# Reading interface mutations in a minibinder against an EcsC family protein

The target is an EcsC family protein from Bacillota.

Target sequence: MKKQVVEASMGIKSLNILYNSAINGVVGGGSHVSMMAKEYMDRYVGMEEACKAMMRIQIGKCATSGILSGMGGIITLPITLPLNLSSVIYMQMRMIACIAYMAGYEVKNEQTQALVLSCLMGVPISQFLKKTTVSISTKTATKIIEKIPGAVLMKINQLIGFRFITKFGTTGTVNLGKSVPILGSIAGGCVDYCGTKVIADRAYNMFFENKYN

Starting binder: MSKETPKEKRLVREYKKYKKKYDKVFRKLKKALKSGSASSSEIASLFAELDSLRDKKESIFLKYLF

Backbone model:
Amino acid sequence: MKKQVVEASMGIKSLNILYNSAINGVVGGGSHVSMMAKEYMDRYVGMEEACKAMMRIQIGKCATSGILSGMGGIITLPITLPLNLSSVIYMQMRMIACIAYMAGYEVKNEQTQALVLSCLMGVPISQFLKKTTVSISTKTATKIIEKIPGAVLMKINQLIGFRFITKFGTTGTVNLGKSVPILGSIAGGCVDYCGTKVIADRAYNMFFENKYN
Amino acid sequence: MSKETPKEKRLVREYKKYKKKYDKVFRKLKKALKSGSASSSEIASLFAELDSLRDKKESIFLKYLF
């Protein structure tokens, strides 16, 4: 298991690099997610309306292209990812982080980052909380952020990293499926319109509805 | 470095078992894709088997972490 812990650590390190790039908007002339959110907040009366409008646009962008041409040469990851996959993951992270920001979360907070990454990777938070001393008796995201011990957070991050490596890495089924067009959508999971919408809805439910699943 | 418990040793052995199965199916799938002679249903079955074995490895890793 030491090798697997090392691989999981490389996976979460890669996701952390992508996350930091995503919240700051370092690719394609982007801006910090707060400025991204402000664009929609200026156009809509309610925050929920603004967020849903932002989600619709980002889902559409992932469906039409999903490729940021500058991505492949700008961000160095400890693991190997296909360029198109890295680009779609980056765009999905920006969307999720923007949802969290609009819901009142601090995106630089390491607990918020873990929640964003769990939405992206489909890691159920409630499963881990059942195995810890931290009790979640409320539906508010604020209590989850305040109640997750650092040691538990580290283990959650390791599982996220493991899932990322085993699903999206060089020997992952998502990566192998991309080389076979007929099976790419099945093995691709959350990298197209249908997958991005599932991720968006999961994030909205977590951050705006306080539903952890 | 801490010494592994009997539980951890059992989980390591179980993980290695599923990793070996996963690697065998992965090589079989790569060969089938390279040859081009396998049916679409055979390829889909091999992907489903890989996904199942990955889920098994992940479940064991989760138990090892917690």

All structures and binding effects here are computed predictions, not measurements.

## 1. E58->Q/Y64->L

Binder E58 lies against target L159 and F162 and forms a salt bridge with R163, while binder Y64 touches target M1. The variant underperforms badly in silico and has no reliable pose. Glutamine keeps glutamate's size without its charge, so the salt bridge is a suspect, though Y64->L may contribute.

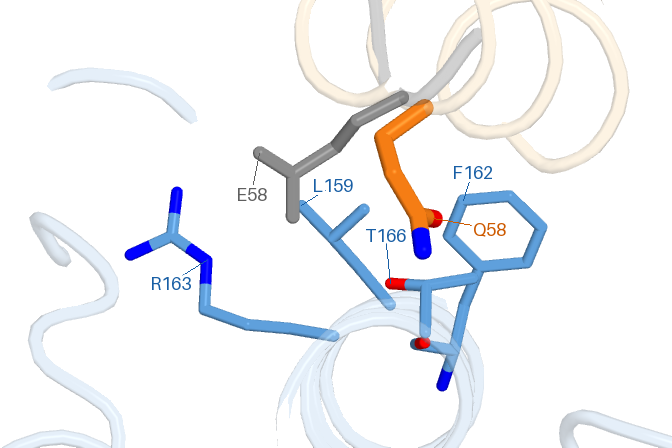
E58->Q laid onto the earlier pose near target L159, F162 and R163, with the old side chain gray, the new one orange and target residues blue. The close-ups each come from a single predicted structure, whose polar contacts are dashed; only those that persist from model to model count as bonds in the text.

## 2. L29->K/L33->F

Both leucines, on the binder's first helix, contact target L176, and L33 also reaches target V180. The pair is predicted to be damaging, and its placement is uncertain. A charge or a bulky ring may fit this aliphatic patch poorly.

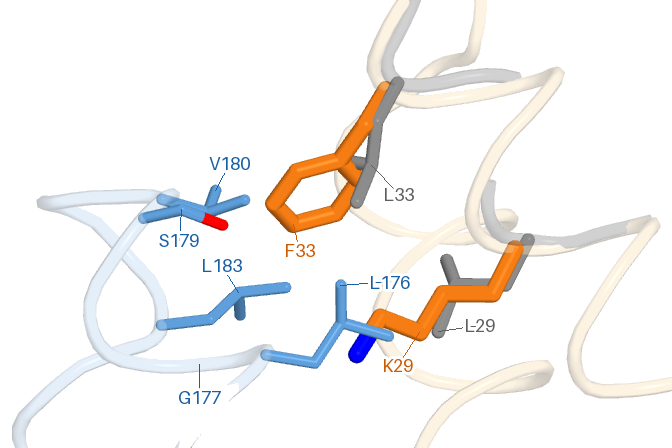
L29->K/L33->F laid onto the earlier pose beside target L176, V180 and L183.

## 3. K57->M/Y64->F

On the binder's second helix, K57 grazes target F162 and Y64 rests on target M1. This variant outperforms the start in silico and becomes the current lead. Both new residues keep those contacts, and binder F61 loses target A8. Less polar side chains may suit these nonpolar neighbors, but the contacts don't explain the gain.

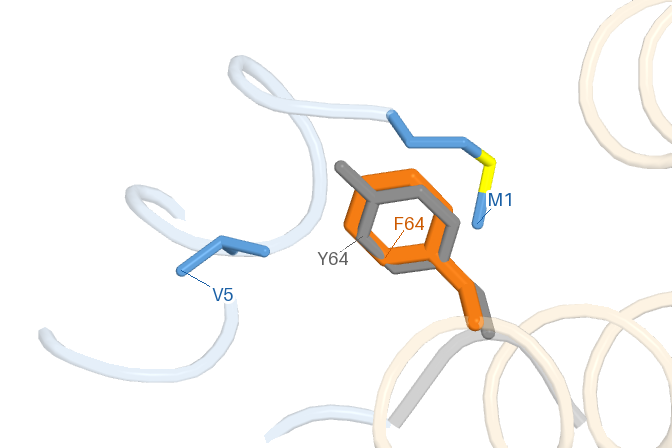
Y64->F beside target M1 and V5.

## 4. Y15->L/M57->Y

Binder Y15 spans target M1, Q4 and F162, whereas M57 only brushes that phenylalanine. The mutations are predicted to be severely damaging, with no dependable binding mode. Leucine may not cover what the ring did, or the new tyrosine may crowd the site.

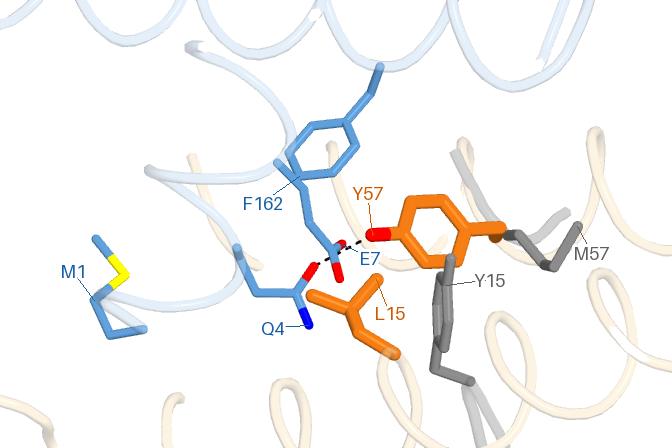
Y15->L/M57->Y near target M1, Q4 and F162.

## 5. F47->Y/E58->A

Binder F47 sits against target T173, G177 and L183, and E58 pairs with target R163. In silico, the variant underperforms the current lead by a wide margin and cannot be placed with confidence. Alanine cannot make the salt bridge, and tyrosine may bury an unpaired hydroxyl. Either could be costly.

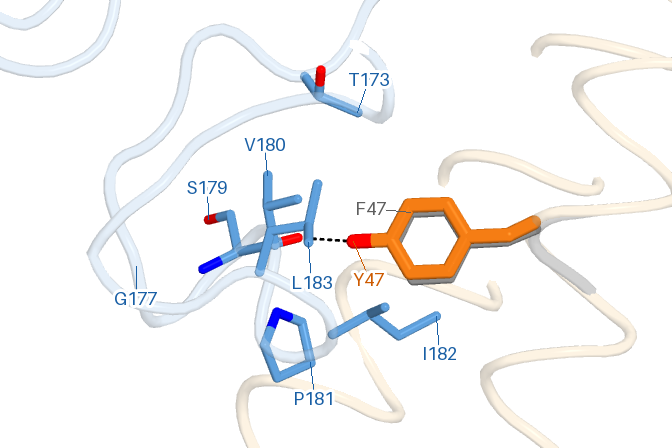
F47->Y among target T173, G177 and L183.

## 6. V12->L/Y22->T

Binder V12 touches target M1, and Y22 hydrogen-bonds to the backbone of target T171. This combination is predicted to be damaging. L12 only skims target M1 and Q4, and T22 has no lasting contact. The binder shifts: F64 gains target V5, while D51 loses its hydrogen bond to target T173. That repositioning may account for the decline.

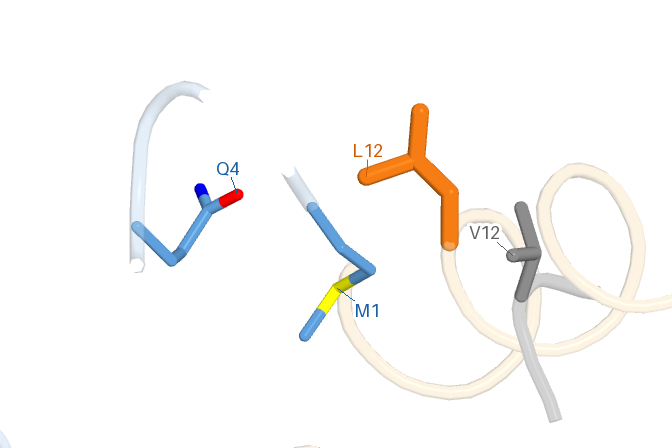
V12->L beside target M1 and Q4.

## 7. L62->M/F66->L

Near the binder's C-terminus, L62 contacts target F128, and F66 contacts target F128 and K155. The changes are predicted to be advantageous, and both join the current lead. M62 reaches target P124, Q127, F128 and L159, while L66 lies against target Q127 and F128. Methionine's long, flexible chain plausibly fills this surface better, though neither mutation is tested alone. Contacts also rearrange along the first helix, where binder K16 gains a hydrogen bond to target Q4.

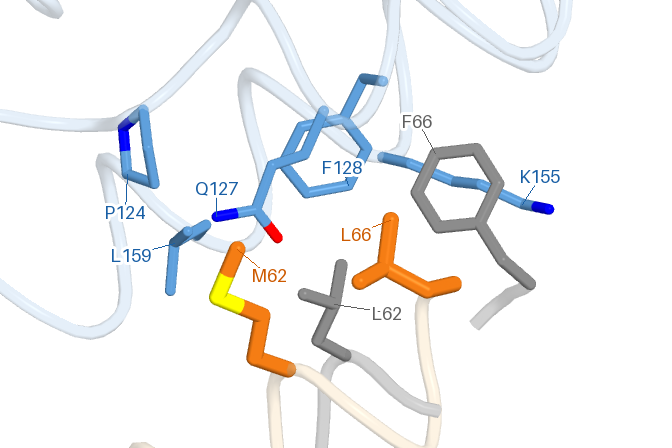
L62->M/F66->L near target P124, Q127, F128 and L159.

## 8. Y15->F/R54->Y

Binder Y15 now touches target A8 and F162. Binder R54 hydrogen-bonds to target T166 and contacts K167 and T173, with its charge close to the target's positive R163 and K167. The variant underperforms sharply in silico. F15 contacts target M1, Q4 and F162, and Y54 retains target T166 and T173, but binder K16 loses its bond to target Q4 and binder L50 leaves target T173. Any relief of charge repulsion seems to be outweighed by disruption elsewhere.

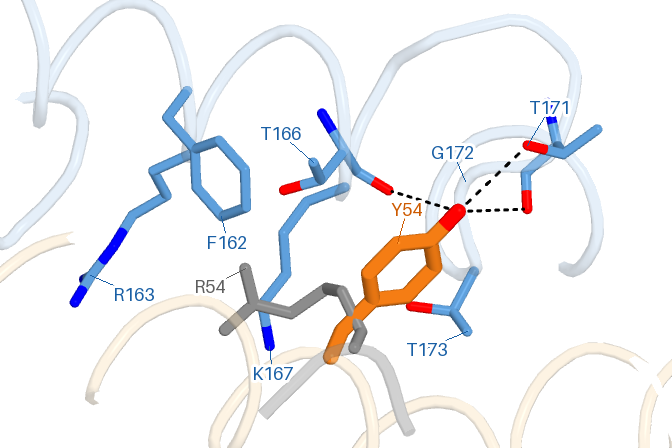
R54->Y near target R163, T166, K167 and T173.

## 9. K16->I/L65->M

Binder K16 hydrogen-bonds to target Q4. Binder L65 nestles against target Q158 and L159, with a backbone hydrogen bond to K155. Replacing both is predicted to be highly damaging, and no trustworthy pose emerges. Isoleucine's side chain cannot hydrogen-bond, and methionine may fit less snugly, but the cause is unresolved.

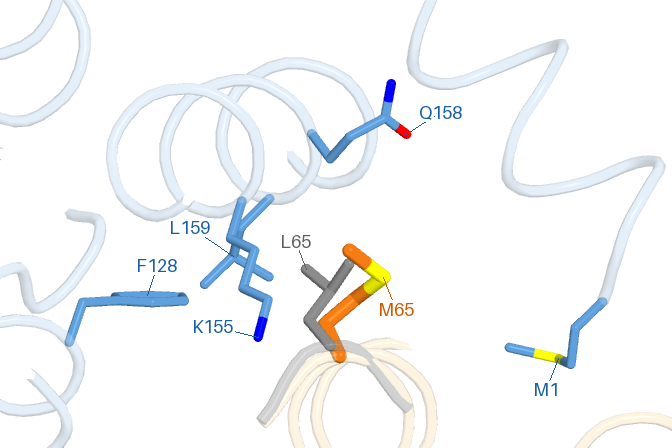
L65->M near target F128, K155, Q158 and L159.

## 10. V12->D/Y22->A

In the current lead, V12 touches target V5 and Y22 still bonds to the backbone of target T171. The variant outperforms that design in silico, so both mutations carry forward. D12 rests on target M1 and hydrogen-bonds to its backbone, while A22 makes no steady contact. Binder Y15 regains target M1 and Q4, although K16 loses its hydrogen bond.

Variant 6 also removes Y22, with the opposite result. Aspartate's polar contact may make the difference, but so may alanine, which favors helices more than threonine does.

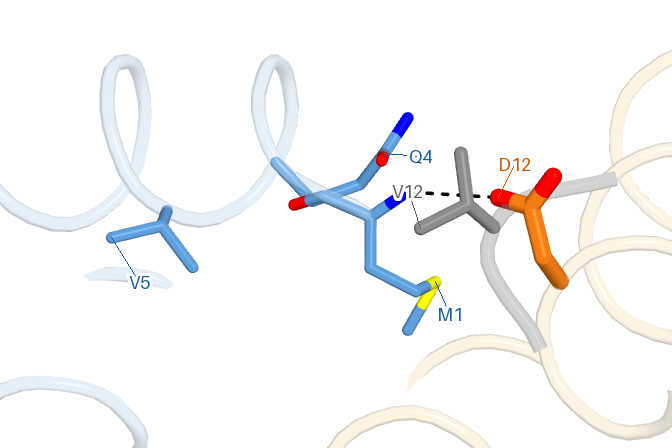
V12->D beside target M1, Q4 and V5.

## 11. E58->H/F64->E

Binder E58 holds its salt bridge to target R163, and F64 covers target M1. The predicted effect is strongly damaging. H58 still touches target L159, F162 and R163 but forms no salt bridge, and E64 merely grazes target Q4. Binder D55 picks up the arginine, apparently without compensating. Binder D12 also loses its bond to target M1, so either site could be responsible.

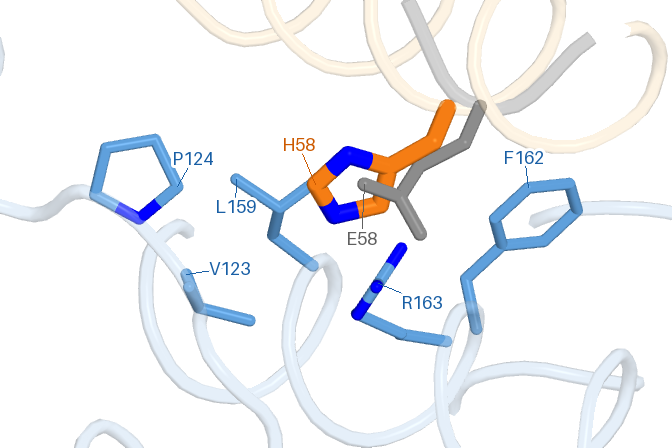
E58->H near target L159, F162 and R163.

## 12. F26->W/L66->F

Binder F26 leans on target T171. Binder L66 contacts target Q127 and F128 and makes a backbone hydrogen bond to K131. With the larger side chains, the design underperforms heavily in silico. W26 adds target L176, and F66 returns to target F128 and K155 without the K131 bond. Binder D51 and R54 lose hydrogen bonds to target T173 and T171, respectively, suggesting that extra bulk unsettles the polar contacts.

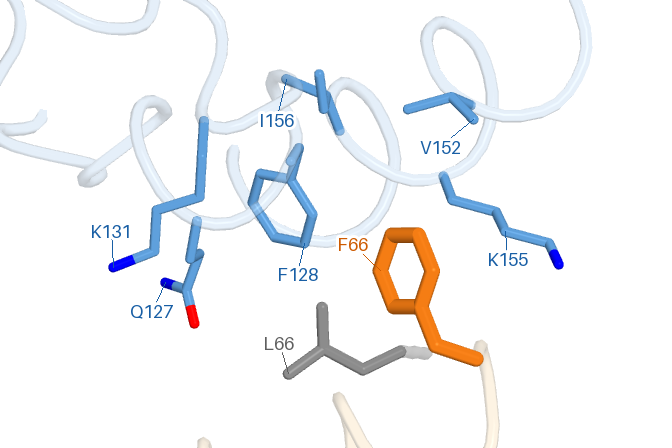
L66->F near target Q127, F128, K131 and K155.

## 13. D12->E/E58->N

Binder D12 bonds to the backbone of target M1, while E58 lies across target L159, F162 and R163. These mutations are predicted to be very damaging. E12 preserves the backbone bond, and N58 hydrogen-bonds to target T166 but gives up L159 and the salt bridge. The shorter, neutral residue at 58 looks the likelier cause, though E12 also loses close packing with target M1.

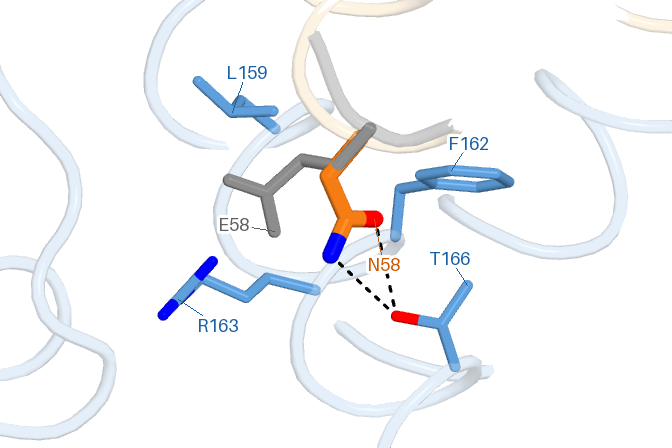
E58->N near target F162, R163 and T166.

## 14. D51->L/D55->T

Both binder aspartates form salt bridges with target K167, and D51 also hydrogen-bonds to target T173. The variant underperforms in silico. L51 touches target T173 without bonding, and T55 has no stable partner. Removing both countercharges from the target's lysine probably contributes.

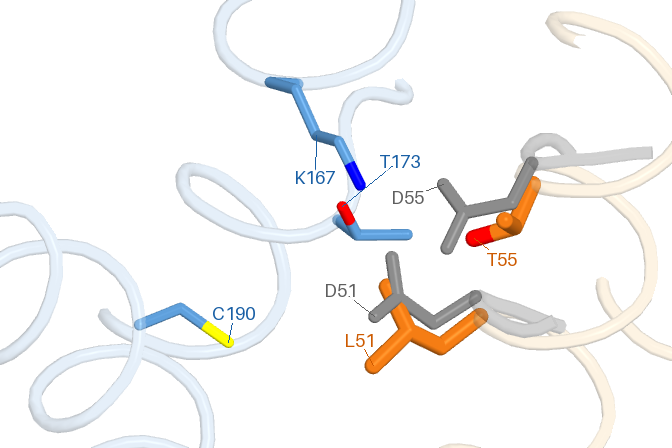
D51->L/D55->T beside target K167 and T173.

## 15. D51->N/E58->W

Binder D51 and E58 pair with target K167 and R163, respectively. Changing them is predicted to be severely damaging. N51 keeps no steady contact, and W58 spreads over target V123, P124, L159 and R163. That broader packing apparently cannot replace the lost charge pairs, even with binder D55 now bridging to target R163.

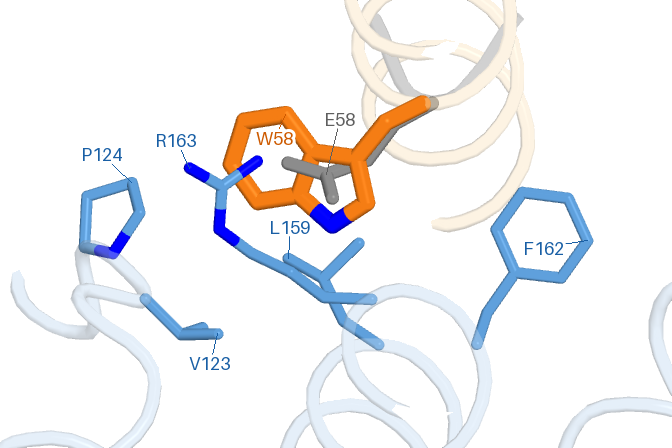
E58->W near target V123, P124, L159 and R163.

## The best design and what the predictions favor

Variant 10 is the best overall and greatly outperforms the start in silico. It carries V12->D/Y22->A/K57->M/L62->M/Y64->F/F66->L, and its interface is modeled with confidence.

Final sequence: MSKETPKEKRLDREYKKYKKKADKVFRKLKKALKSGSASSSEIASLFAELDSLRDKMESIFMKFLL

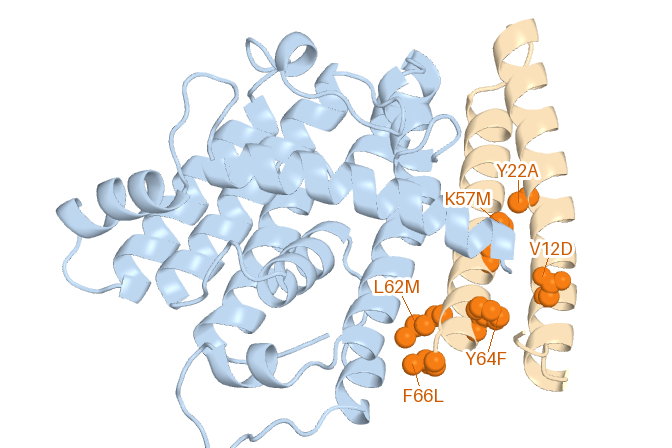
The final complex, with the target pale blue, the binder pale orange and side chains that differ from the start as orange spheres.

The predictions favor acidic residues along the binder's second helix: E58 facing target R163, and D51 and D55 facing target K167, with binder R54 hydrogen-bonding to target T171 nearby. Every variant that replaces E58 fares far worse, although each carries a second mutation.

Hydrophobic contacts flank this polar center. On one side, binder L29, L33, I43 and F47 cover the patch around target L176, V180 and L183. On the other, aromatic Y15, F61 and F64 gather around target M1, whose backbone bonds to binder D12, while aliphatic M62, L65 and L66 surround target F128. The hydrogen bond from binder Y22 appears dispensable.

As far as paired mutations can show, the predictions argue against neutralizing the central acids, putting charges at hydrophobic positions such as binder 29 and 64, or enlarging side chains at the expense of existing hydrogen bonds and salt bridges.